# A nanobody against a bacterial thymidylate synthase

The surface covered by this nanobody combined short strands, a loop and neighboring helices, with charged side chains scattered among hydrophobic ones. It belonged to a protein listed as thymidylate synthase from Pseudomonadota, and the sequence used may be a single domain of it.

Target: MGQVELRLSDCVRIARDVMARQVGEDVVMLDLARGDYFGLDSVGARVWQLMGEGKTLAEVCNVMMQEYEVSRETIEHDVTMLAEELAARGLIIPG

Starting nanobody: EVQLAESGGGLVEPGGSLRLSCAASGRTISEFTLGWGRQAPGKQRELVATISRQGFIKYVDSVKGRFTISRDNAKNTVYLQMNSLKPEDTAVYYCNARLRNLDEPPSDSWGQGTQVTVSS

A model of the two together, with the target as the first chain:
Amino acid sequence: MGQVELRLSDCVRIARDVMARQVGEDVVMLDLARGDYFGLDSVGARVWQLMGEGKTLAEVCNVMMQEYEVSRETIEHDVTMLAEELAARGLIIPG
Amino acid sequence: EVQLAESGGGLVEPGGSLRLSCAASGRTISEFTLGWGRQAPGKQRELVATISRQGFIKYVDSVKGRFTISRDNAKNTVYLQMNSLKPEDTAVYYCNARLRNLDEPPSDSWGQGTQVTVSS
């Protein structure tokens, strides 16, 4: 319900009851607390991996720009939106 | 469920071009990460080109610069333009749609395939 607003200087942590597995270049996730099952494609999976390493969202964007041909404005928007969606679903915690 | 139907395969000489099409039905392709895989005789199927919902594109090195994937959400169709074809590109080519979002369980769909043969 509540919206989480994340800034590029923020870090996030993976929620305790989330299990993620690499499937090819994608990630599938099981939220054990809610019994929900989700997936991220290769782009989202890479963002998820980098967030799990403790990078700030800005640092995630820097890595993504090295790996993809994308403008900073686009990747900053996409990473922030994905992070906010994950946080809204309780899959990551700001912090 | 999404159903995928490939077309555009055929026999072509080395250096030639083909354009593969994949018509989707049942669901709109805007919901999917799309791709083209290929399976050569005696080998495992490999994805060679993918395009995300956001438009991010990835190619394997062996086709980069020669193949172009694109999507037309209005026509519910995904394409693979194949230029500078080599005998090594000979394979059955499969359209792929992967559902990866935060609202539904993940799923994968593949078409029946279209044969591409590159020979002198």
């Amino acid at each position: 319900m509540g919206q989480v607003e994340l800034r590029l200087s923020d870090c996030v942590r993976i929620a305790r009851d989330v299990m993620a597995r690499q499937v090819g270049e994608d990630v599938v996730m099981l939220d054990l607390a809610r019994g929900d099952y989700f997936g991220l494609d290769s782009v989202g999976a890479r963002v998820w991996q980098l967030m799990g390493e403790g990078k700030t969202l800005a640092e995630v964007c820097n890595v993504m720009m090295q790996e993809y041909e994308v403008s900073r404005e686009t990747i900053e928007h996409d990473v922030t939106m994905l992070a906010e969606e994950l946080a809204a679903r309780g899959l990551i915690i700001p912090g | 469920e999404v159903q995928l139907a490939e077309s555009g395969g055929g026999l072509v000489e080395p250096g030639g071009s083909l354009r593969l099409s994949c018509a989707a039905s049942g669901r709109t392709i805007s919901e999917f990460t799309l791709g083209w895989g290929r399976q050569a005789p005696g080998k495992q199927r490999e994805l060679v080109a993918t395009i995300s919902r956001q438009g991010f594109i990835k190619y394997v090195d062996s086709v980069k610069g020669r193949f172009t994937i694109s999507r037309d959400n209005a026509k519910n169709t995904v394409y693979l333009q194949m230029n500078s074809l080599k005998p090594e590109d000979t394979a059955v080519y499969y359209c792929n749609a992967r559902l990866r979002n935060l609202d539904e369980p993940p799923s994968d769909s593949w078409g029946q395939g279209t044969q591409v043969t590159v020979s002198s």

Residues are numbered sequentially along each chain, without an antibody numbering scheme. All structures and outcomes below were computed, and none was confirmed by experiment. Each variant was made from the best design so far and compared with it.

## F56->T and D103->E

The modelled interface deteriorated with F56->T and D103->E. In CDR2, the F56 ring had rested against target V43, Y68, V70 and I75. The smaller threonine kept only V43 of these and added a hydrogen bond to target D78. In CDR3, the longer glutamate failed to keep the salt bridge that D103 had made with target R89. Either loss could have been responsible, and both substitutions were dropped.

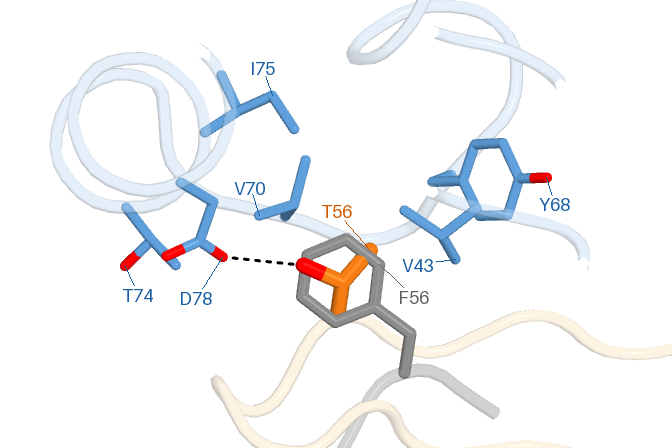
F56->T near target V43, Y68, V70 and D78, with the old side chain in gray, the new one in orange and target residues in blue. These views use one predicted model apiece and draw its polar contacts as dashes; the text follows the consensus of the predictions, so the two can differ.

## S52->G and L102->I

Combining S52->G with L102->I was disfavored by the calculation. Binder position 52, in CDR2, only grazed the target before and after. In CDR3, isoleucine preserved leucine's packing against target F38, E85, L86 and R89, along with the backbone hydrogen bond to R89. The contacts did not explain the decline.

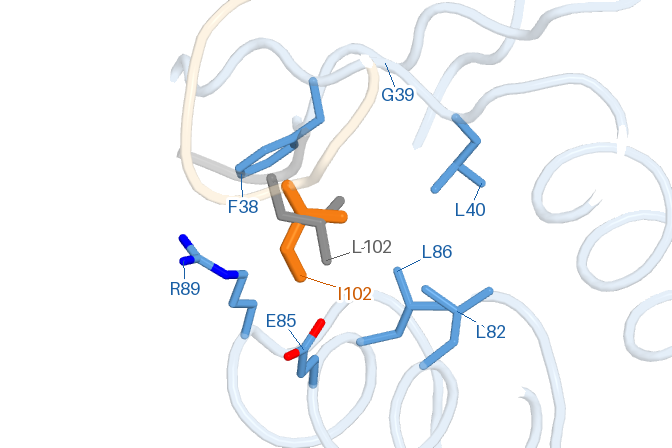
L102->I among target F38, L40, E85, L86 and R89.

## D103->S

D103->S left the modelled interface essentially unchanged. Serine replaced the salt bridge to target R89 with a hydrogen bond, which suggested that a small polar group could serve here without a negative charge. The starting design remained the best so far.

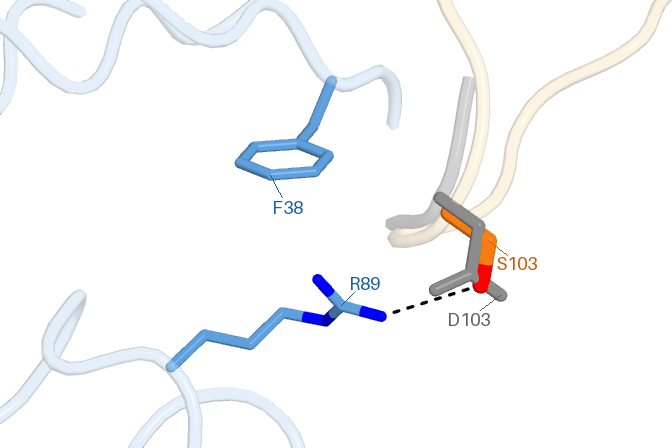
D103->S beside target F38 and R89.

## T28->P and Q54->N

With T28->P and Q54->N, the modelled interface improved, and both were carried forward. Binder position 28, in CDR1, had no lasting contact with the target as either residue, while position 54, in CDR2, only brushed target D78. Proline restricts the backbone and may have steadied its loop, but the contacts offered no explanation and neither substitution was tested alone.

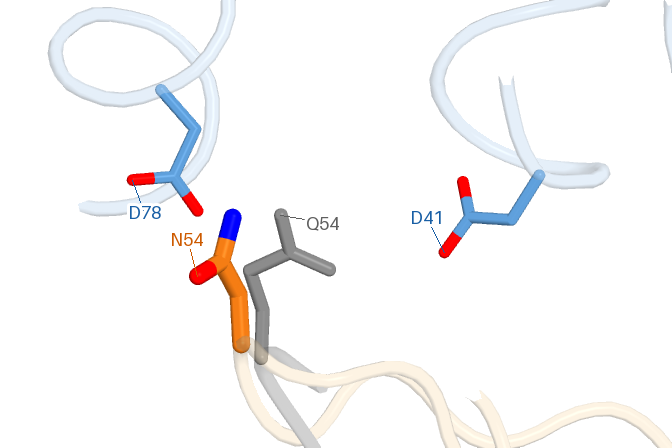
Q54->N near target D41 and D78.

## R98->S and N101->I

The calculation strongly disfavored R98->S with N101->I. These CDR3 residues had supplied a salt bridge from R98 to target D26 and a hydrogen bond between the backbones of N101 and target G39. The variant could not be placed reliably on the target. Serine may have been too short to reach D26, or the branched isoleucine may have distorted the loop.

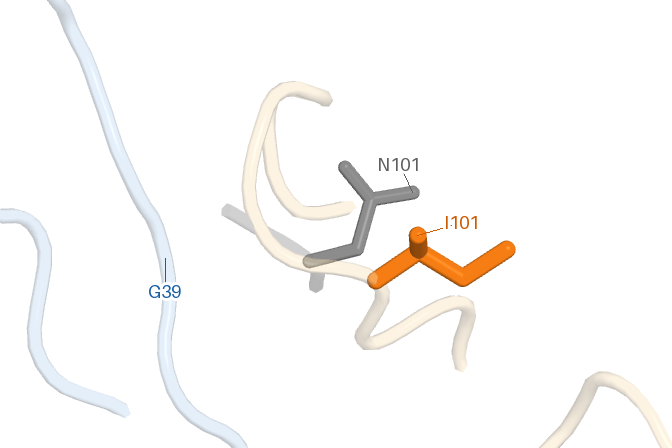
N101->I next to target G39.

## S52->W and R100->L

S52->W and R100->L made the modelled interface deteriorate sharply, leaving no dependable binding arrangement. Binder R100, in CDR3, had lain along target D26, G39, L40 and D41 and formed a salt bridge with D26. Leucine could offer neither its reach nor its charge. Tryptophan also added considerable bulk where S52 had sat close to target D41 and V43, so the cause remained ambiguous.

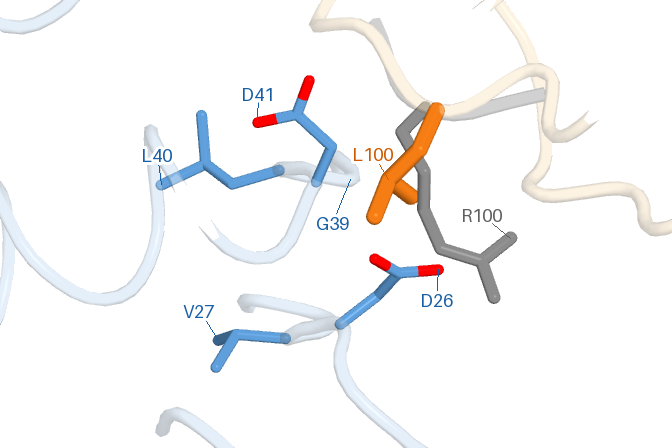
R100->L with target D26, G39, L40 and D41.

## L102->F and D103->N

The pair L102->F and D103->N was disfavored by the calculation. Phenylalanine retained leucine's packing partners and also reached target L40 and L82. However, the neutral asparagine hardly met target R89, and binder N101 lost its backbone bond to target G39. Broader packing and new hydrogen bonds from CDR2 apparently did not compensate.

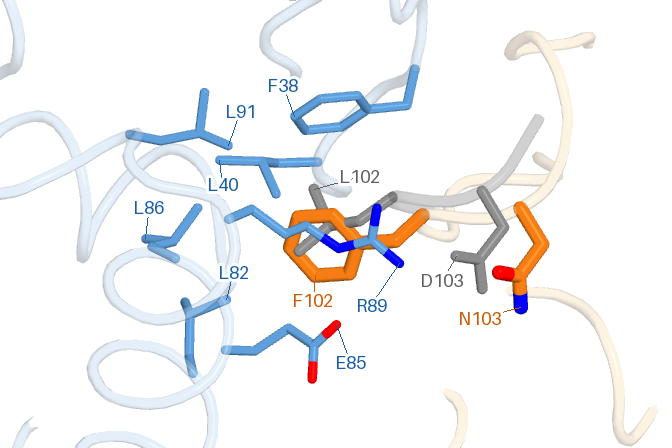
L102->F and D103->N among target F38, L40, L82, L86 and R89.

## T33->N and K58->R

A large deterioration of the modelled interface followed T33->N and K58->R. In CDR1, T33 had touched and hydrogen-bonded to target D41. In CDR2, K58 had paired with target E25 and leaned on target Y68. The substitutions preserved polarity and charge, yet the prediction found no convincing placement. Side-chain shape may have mattered at one or both sites.

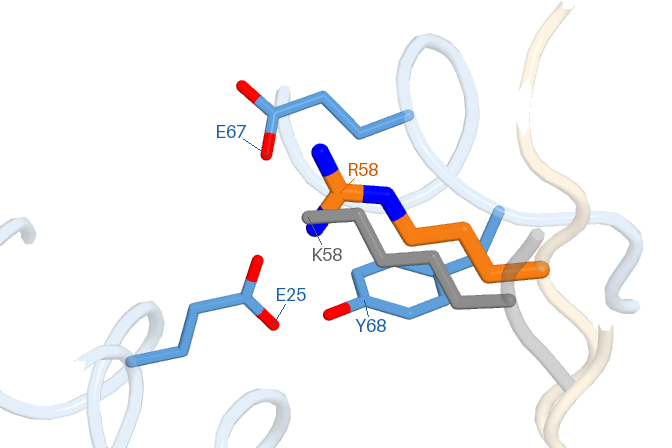
K58->R near target E25, E67 and Y68.

## P106->K

On its own, P106->K was disfavored by the calculation. This CDR3 proline had nestled against target V28, Y37, F38 and G39, whereas lysine formed a salt bridge with target D26. CDR2 gained contacts, but binder T33 stopped packing against target D41 and binder N101 lost its backbone bond to G39. The new charge pair seemed to come at the cost of the surrounding fit.

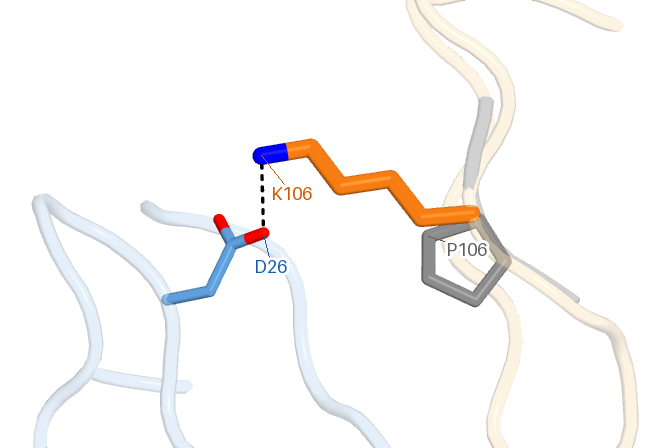
P106->K near target D26, with the old binder laid onto the new pose.

## F56->L and P106->V

The modelled interface improved with F56->L and P106->V, giving a new best design so far. Leucine held on to target V43, Y68 and V70 but gave up T74, I75 and D78. Valine made no persistent target contact, and binder T33 lost its hold on target D41.

Meanwhile, binder N54 packed against and hydrogen-bonded to target D78, and the backbone of binder I57 bonded to that of target E69. CDR2 may have seated better, although these hydrogen bonds had also appeared in disfavored variants. Neither substitution could be credited separately.

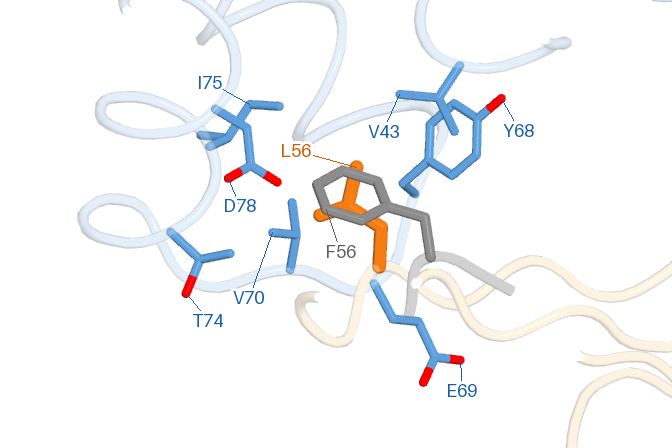
F56->L among target V43, Y68, V70, T74, I75 and D78.

## R98->H

R98->H was strongly favored by the calculation and was carried forward. Histidine exchanged arginine's salt bridge with target D26 for a hydrogen bond and close packing against the same residue. Binder R100 regained its packing on D26 and formed a backbone hydrogen bond with target D41, while binder T33 recovered its own bond to D41.

The compact ring plausibly let this region settle closer, with R100 still supplying a positive charge. That apparently outweighed the packing lost between binder L102 and target F38 and L86.

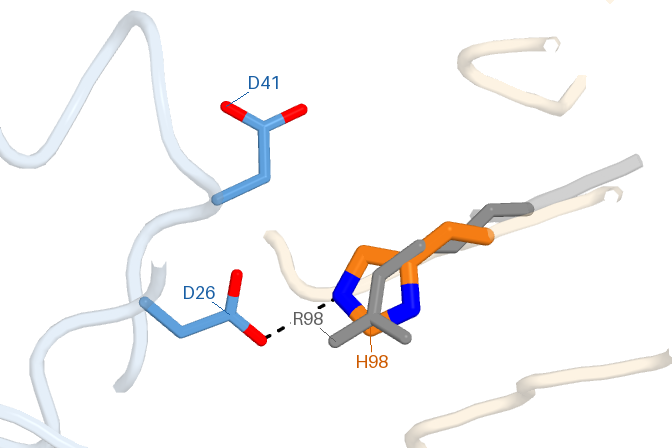
R98->H beside target D26 and D41.

## D103->Y

D103->Y caused the modelled interface to deteriorate markedly. Aspartate had packed against target F38 and formed a salt bridge with target R89. Tyrosine touched and hydrogen-bonded to R89 but no longer packed against F38. Since serine had been tolerated in an earlier design, the bulky ring seemed a likelier cause than the missing charge alone.

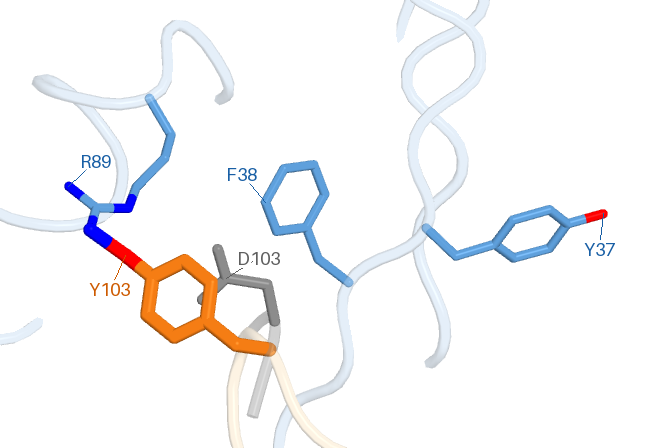
D103->Y with target Y37, F38 and R89.

## Y59->E and L102->F

The calculation was indifferent to Y59->E with L102->F, and neither was kept. In CDR2, Y59 had rested on target E69, and glutamate now put a like charge beside it. Phenylalanine extended the packing at position 102 to target F38, L82 and L86, while binder D103 lost its salt bridge to target R89. Gains and losses may have cancelled.

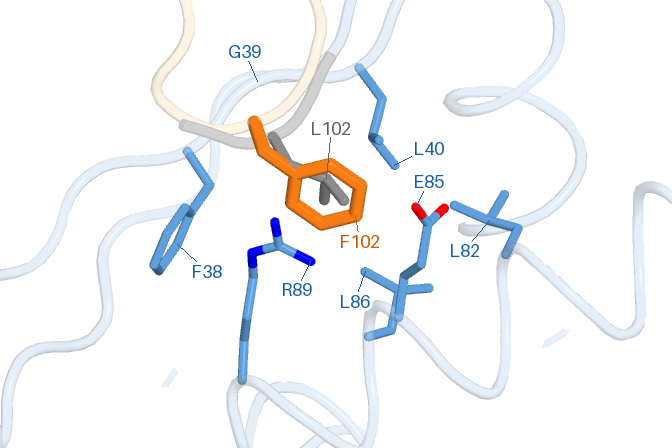
L102->F among target F38, L40, L82, L86 and R89.

## N101->K

The modelled interface deteriorated with N101->K. Both residues made only glancing contact with target G39, but binder T33 and R100 lost their hydrogen bonds to target D41. This suggested that asparagine mattered indirectly, by supporting the shape of CDR3.

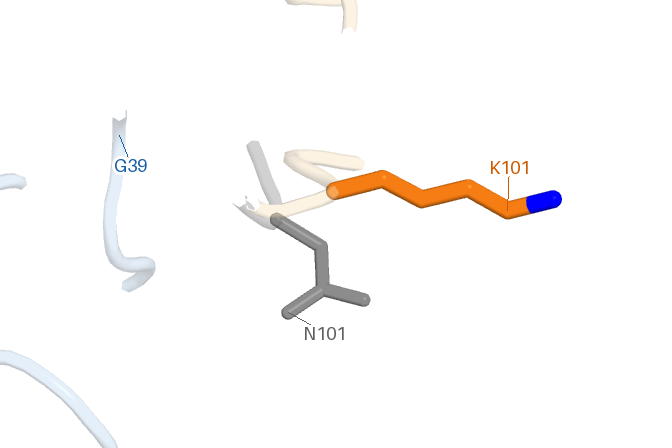
N101->K next to target G39.

## S52->N and D103->K

S52->N together with D103->K was heavily disfavored by the calculation, which produced no trustworthy complex. Lysine put a positive charge where aspartate had paired with target R89, making repulsion a reasonable suspect. Asparagine also enlarged binder position 52, near target V43, and may have contributed.

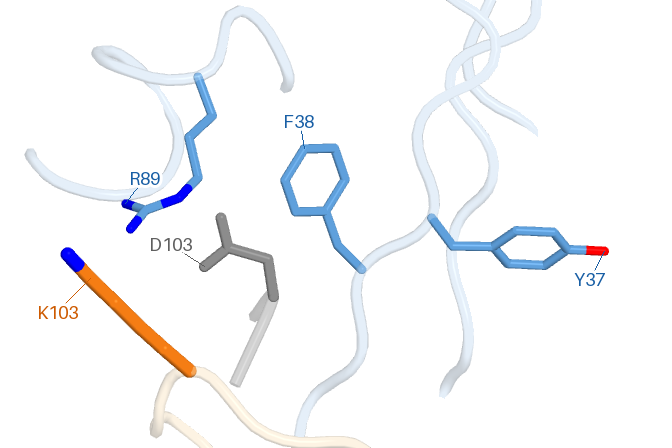
D103->K near target Y37, F38 and R89, with the variant laid onto the earlier design's pose.

## N101->M and D103->H

With N101->M and D103->H, the modelled interface deteriorated substantially. Histidine still packed against target F38 but offered R89 a hydrogen bond in place of the salt bridge. Methionine, like asparagine, only skimmed target G39. Binder T33 and R100 again lost their bonds to target D41, echoing N101->K, although the ring at 103 could also have been costly.

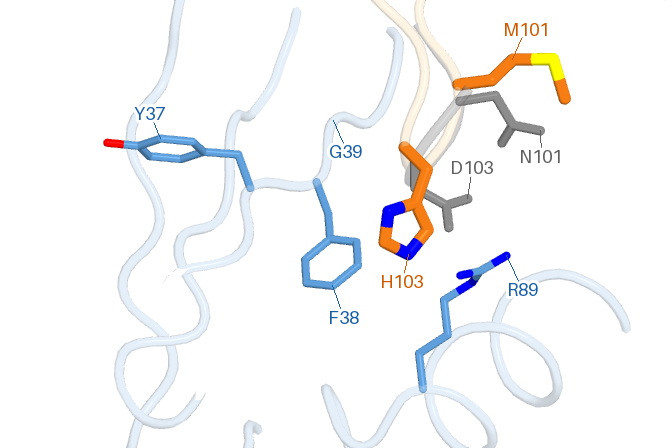
N101->M and D103->H with target Y37, F38, G39 and R89.

## T33->V

The modelled interface held steady after T33->V, which was not adopted. Valine resembles threonine in shape but lacks its hydroxyl, and it packed against target D41 where threonine had made a hydrogen bond. That bond therefore appeared dispensable when a similarly shaped side chain filled the space.

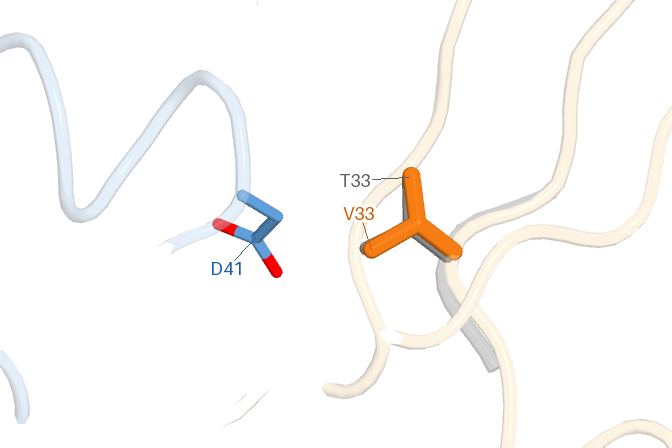
T33->V beside target D41.

## R100->Y and L102->K

The calculation weighed heavily against R100->Y with L102->K. Tyrosine kept only the packing on target L40, losing arginine's salt bridge to D26 and backbone bond to D41. Lysine preserved the backbone bond from position 102 to target G39, but traded packing on L40, E85 and R89 for F38. Removing a well-matched charge and adding one to a partly hydrophobic site could both have hurt.

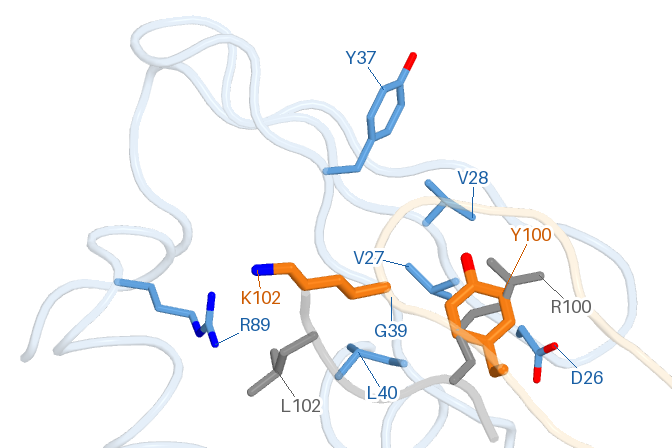
R100->Y and L102->K with target D26, Y37, G39, L40 and R89.

## I57->Y

Under I57->Y, the modelled interface deteriorated severely. In CDR2, isoleucine had packed against target E69 while their backbones shared a hydrogen bond. With tyrosine, the binder had no well-defined position. Isoleucine favors an extended backbone, and the larger ring may have disturbed this pairing with the target strand.

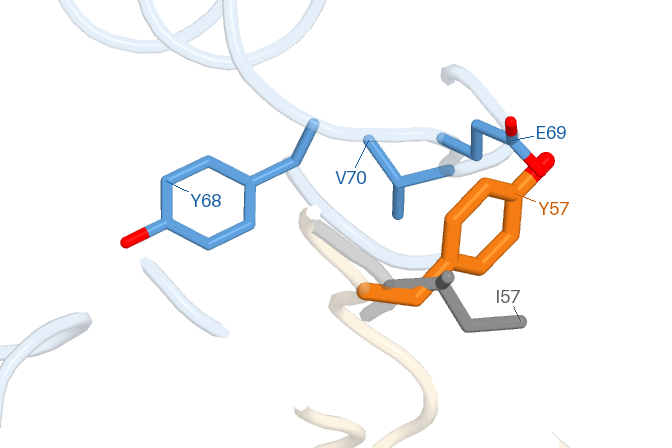
I57->Y near target Y68, E69 and V70, with the variant laid onto the earlier design's pose.

## What the predictions favored

The best design overall carried T28->P, Q54->N, F56->L, R98->H and P106->V. Its modelled interface was greatly improved over the start and was predicted with confidence.

Final nanobody: EVQLAESGGGLVEPGGSLRLSCAASGRPISEFTLGWGRQAPGKQRELVATISRNGLIKYVDSVKGRFTISRDNAKNTVYLQMNSLKPEDTAVYYCNAHLRNLDEPVSDSWGQGTQVTVSS

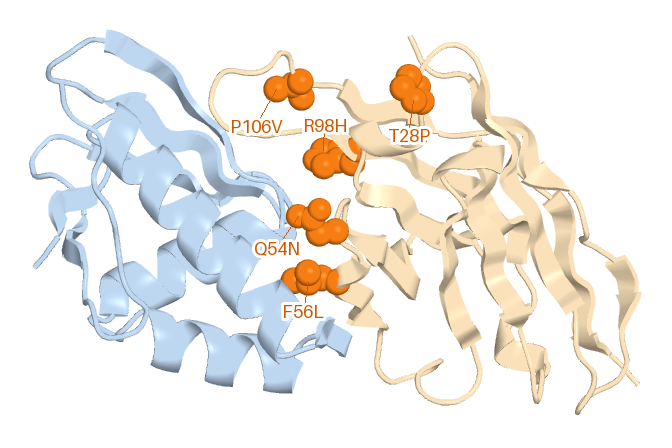
The final complex, with the target in pale blue, the binder in pale orange and side chains that differ from the start as orange spheres.

Around target D26 and D41, the predictions favored a compact histidine at binder position 98 beside a long, positive arginine at 100, with threonine or valine at 33. Asparagine at 101 appeared to support this arrangement. Toward target F38, L40 and R89, they favored a hydrophobic residue at binder 102 and a small polar one at 103, preferably aspartate or serine.

In CDR2, the favored design set leucine 56 against target V43, Y68 and V70, asparagine 54 against D78, and isoleucine 57 along E69, with lysine 58 and tyrosine 59 packing nearby.

The clearest changes to avoid were tyrosine at binder 57 or 103 and lysine at 101 or 106. Replacing S52 or R100, or putting a positive charge opposite target R89, was also disfavored, though only ever alongside another substitution. Throughout, the predictions favored side chains that suited their neighbors, and an added contact alone did not ensure a better modelled interface.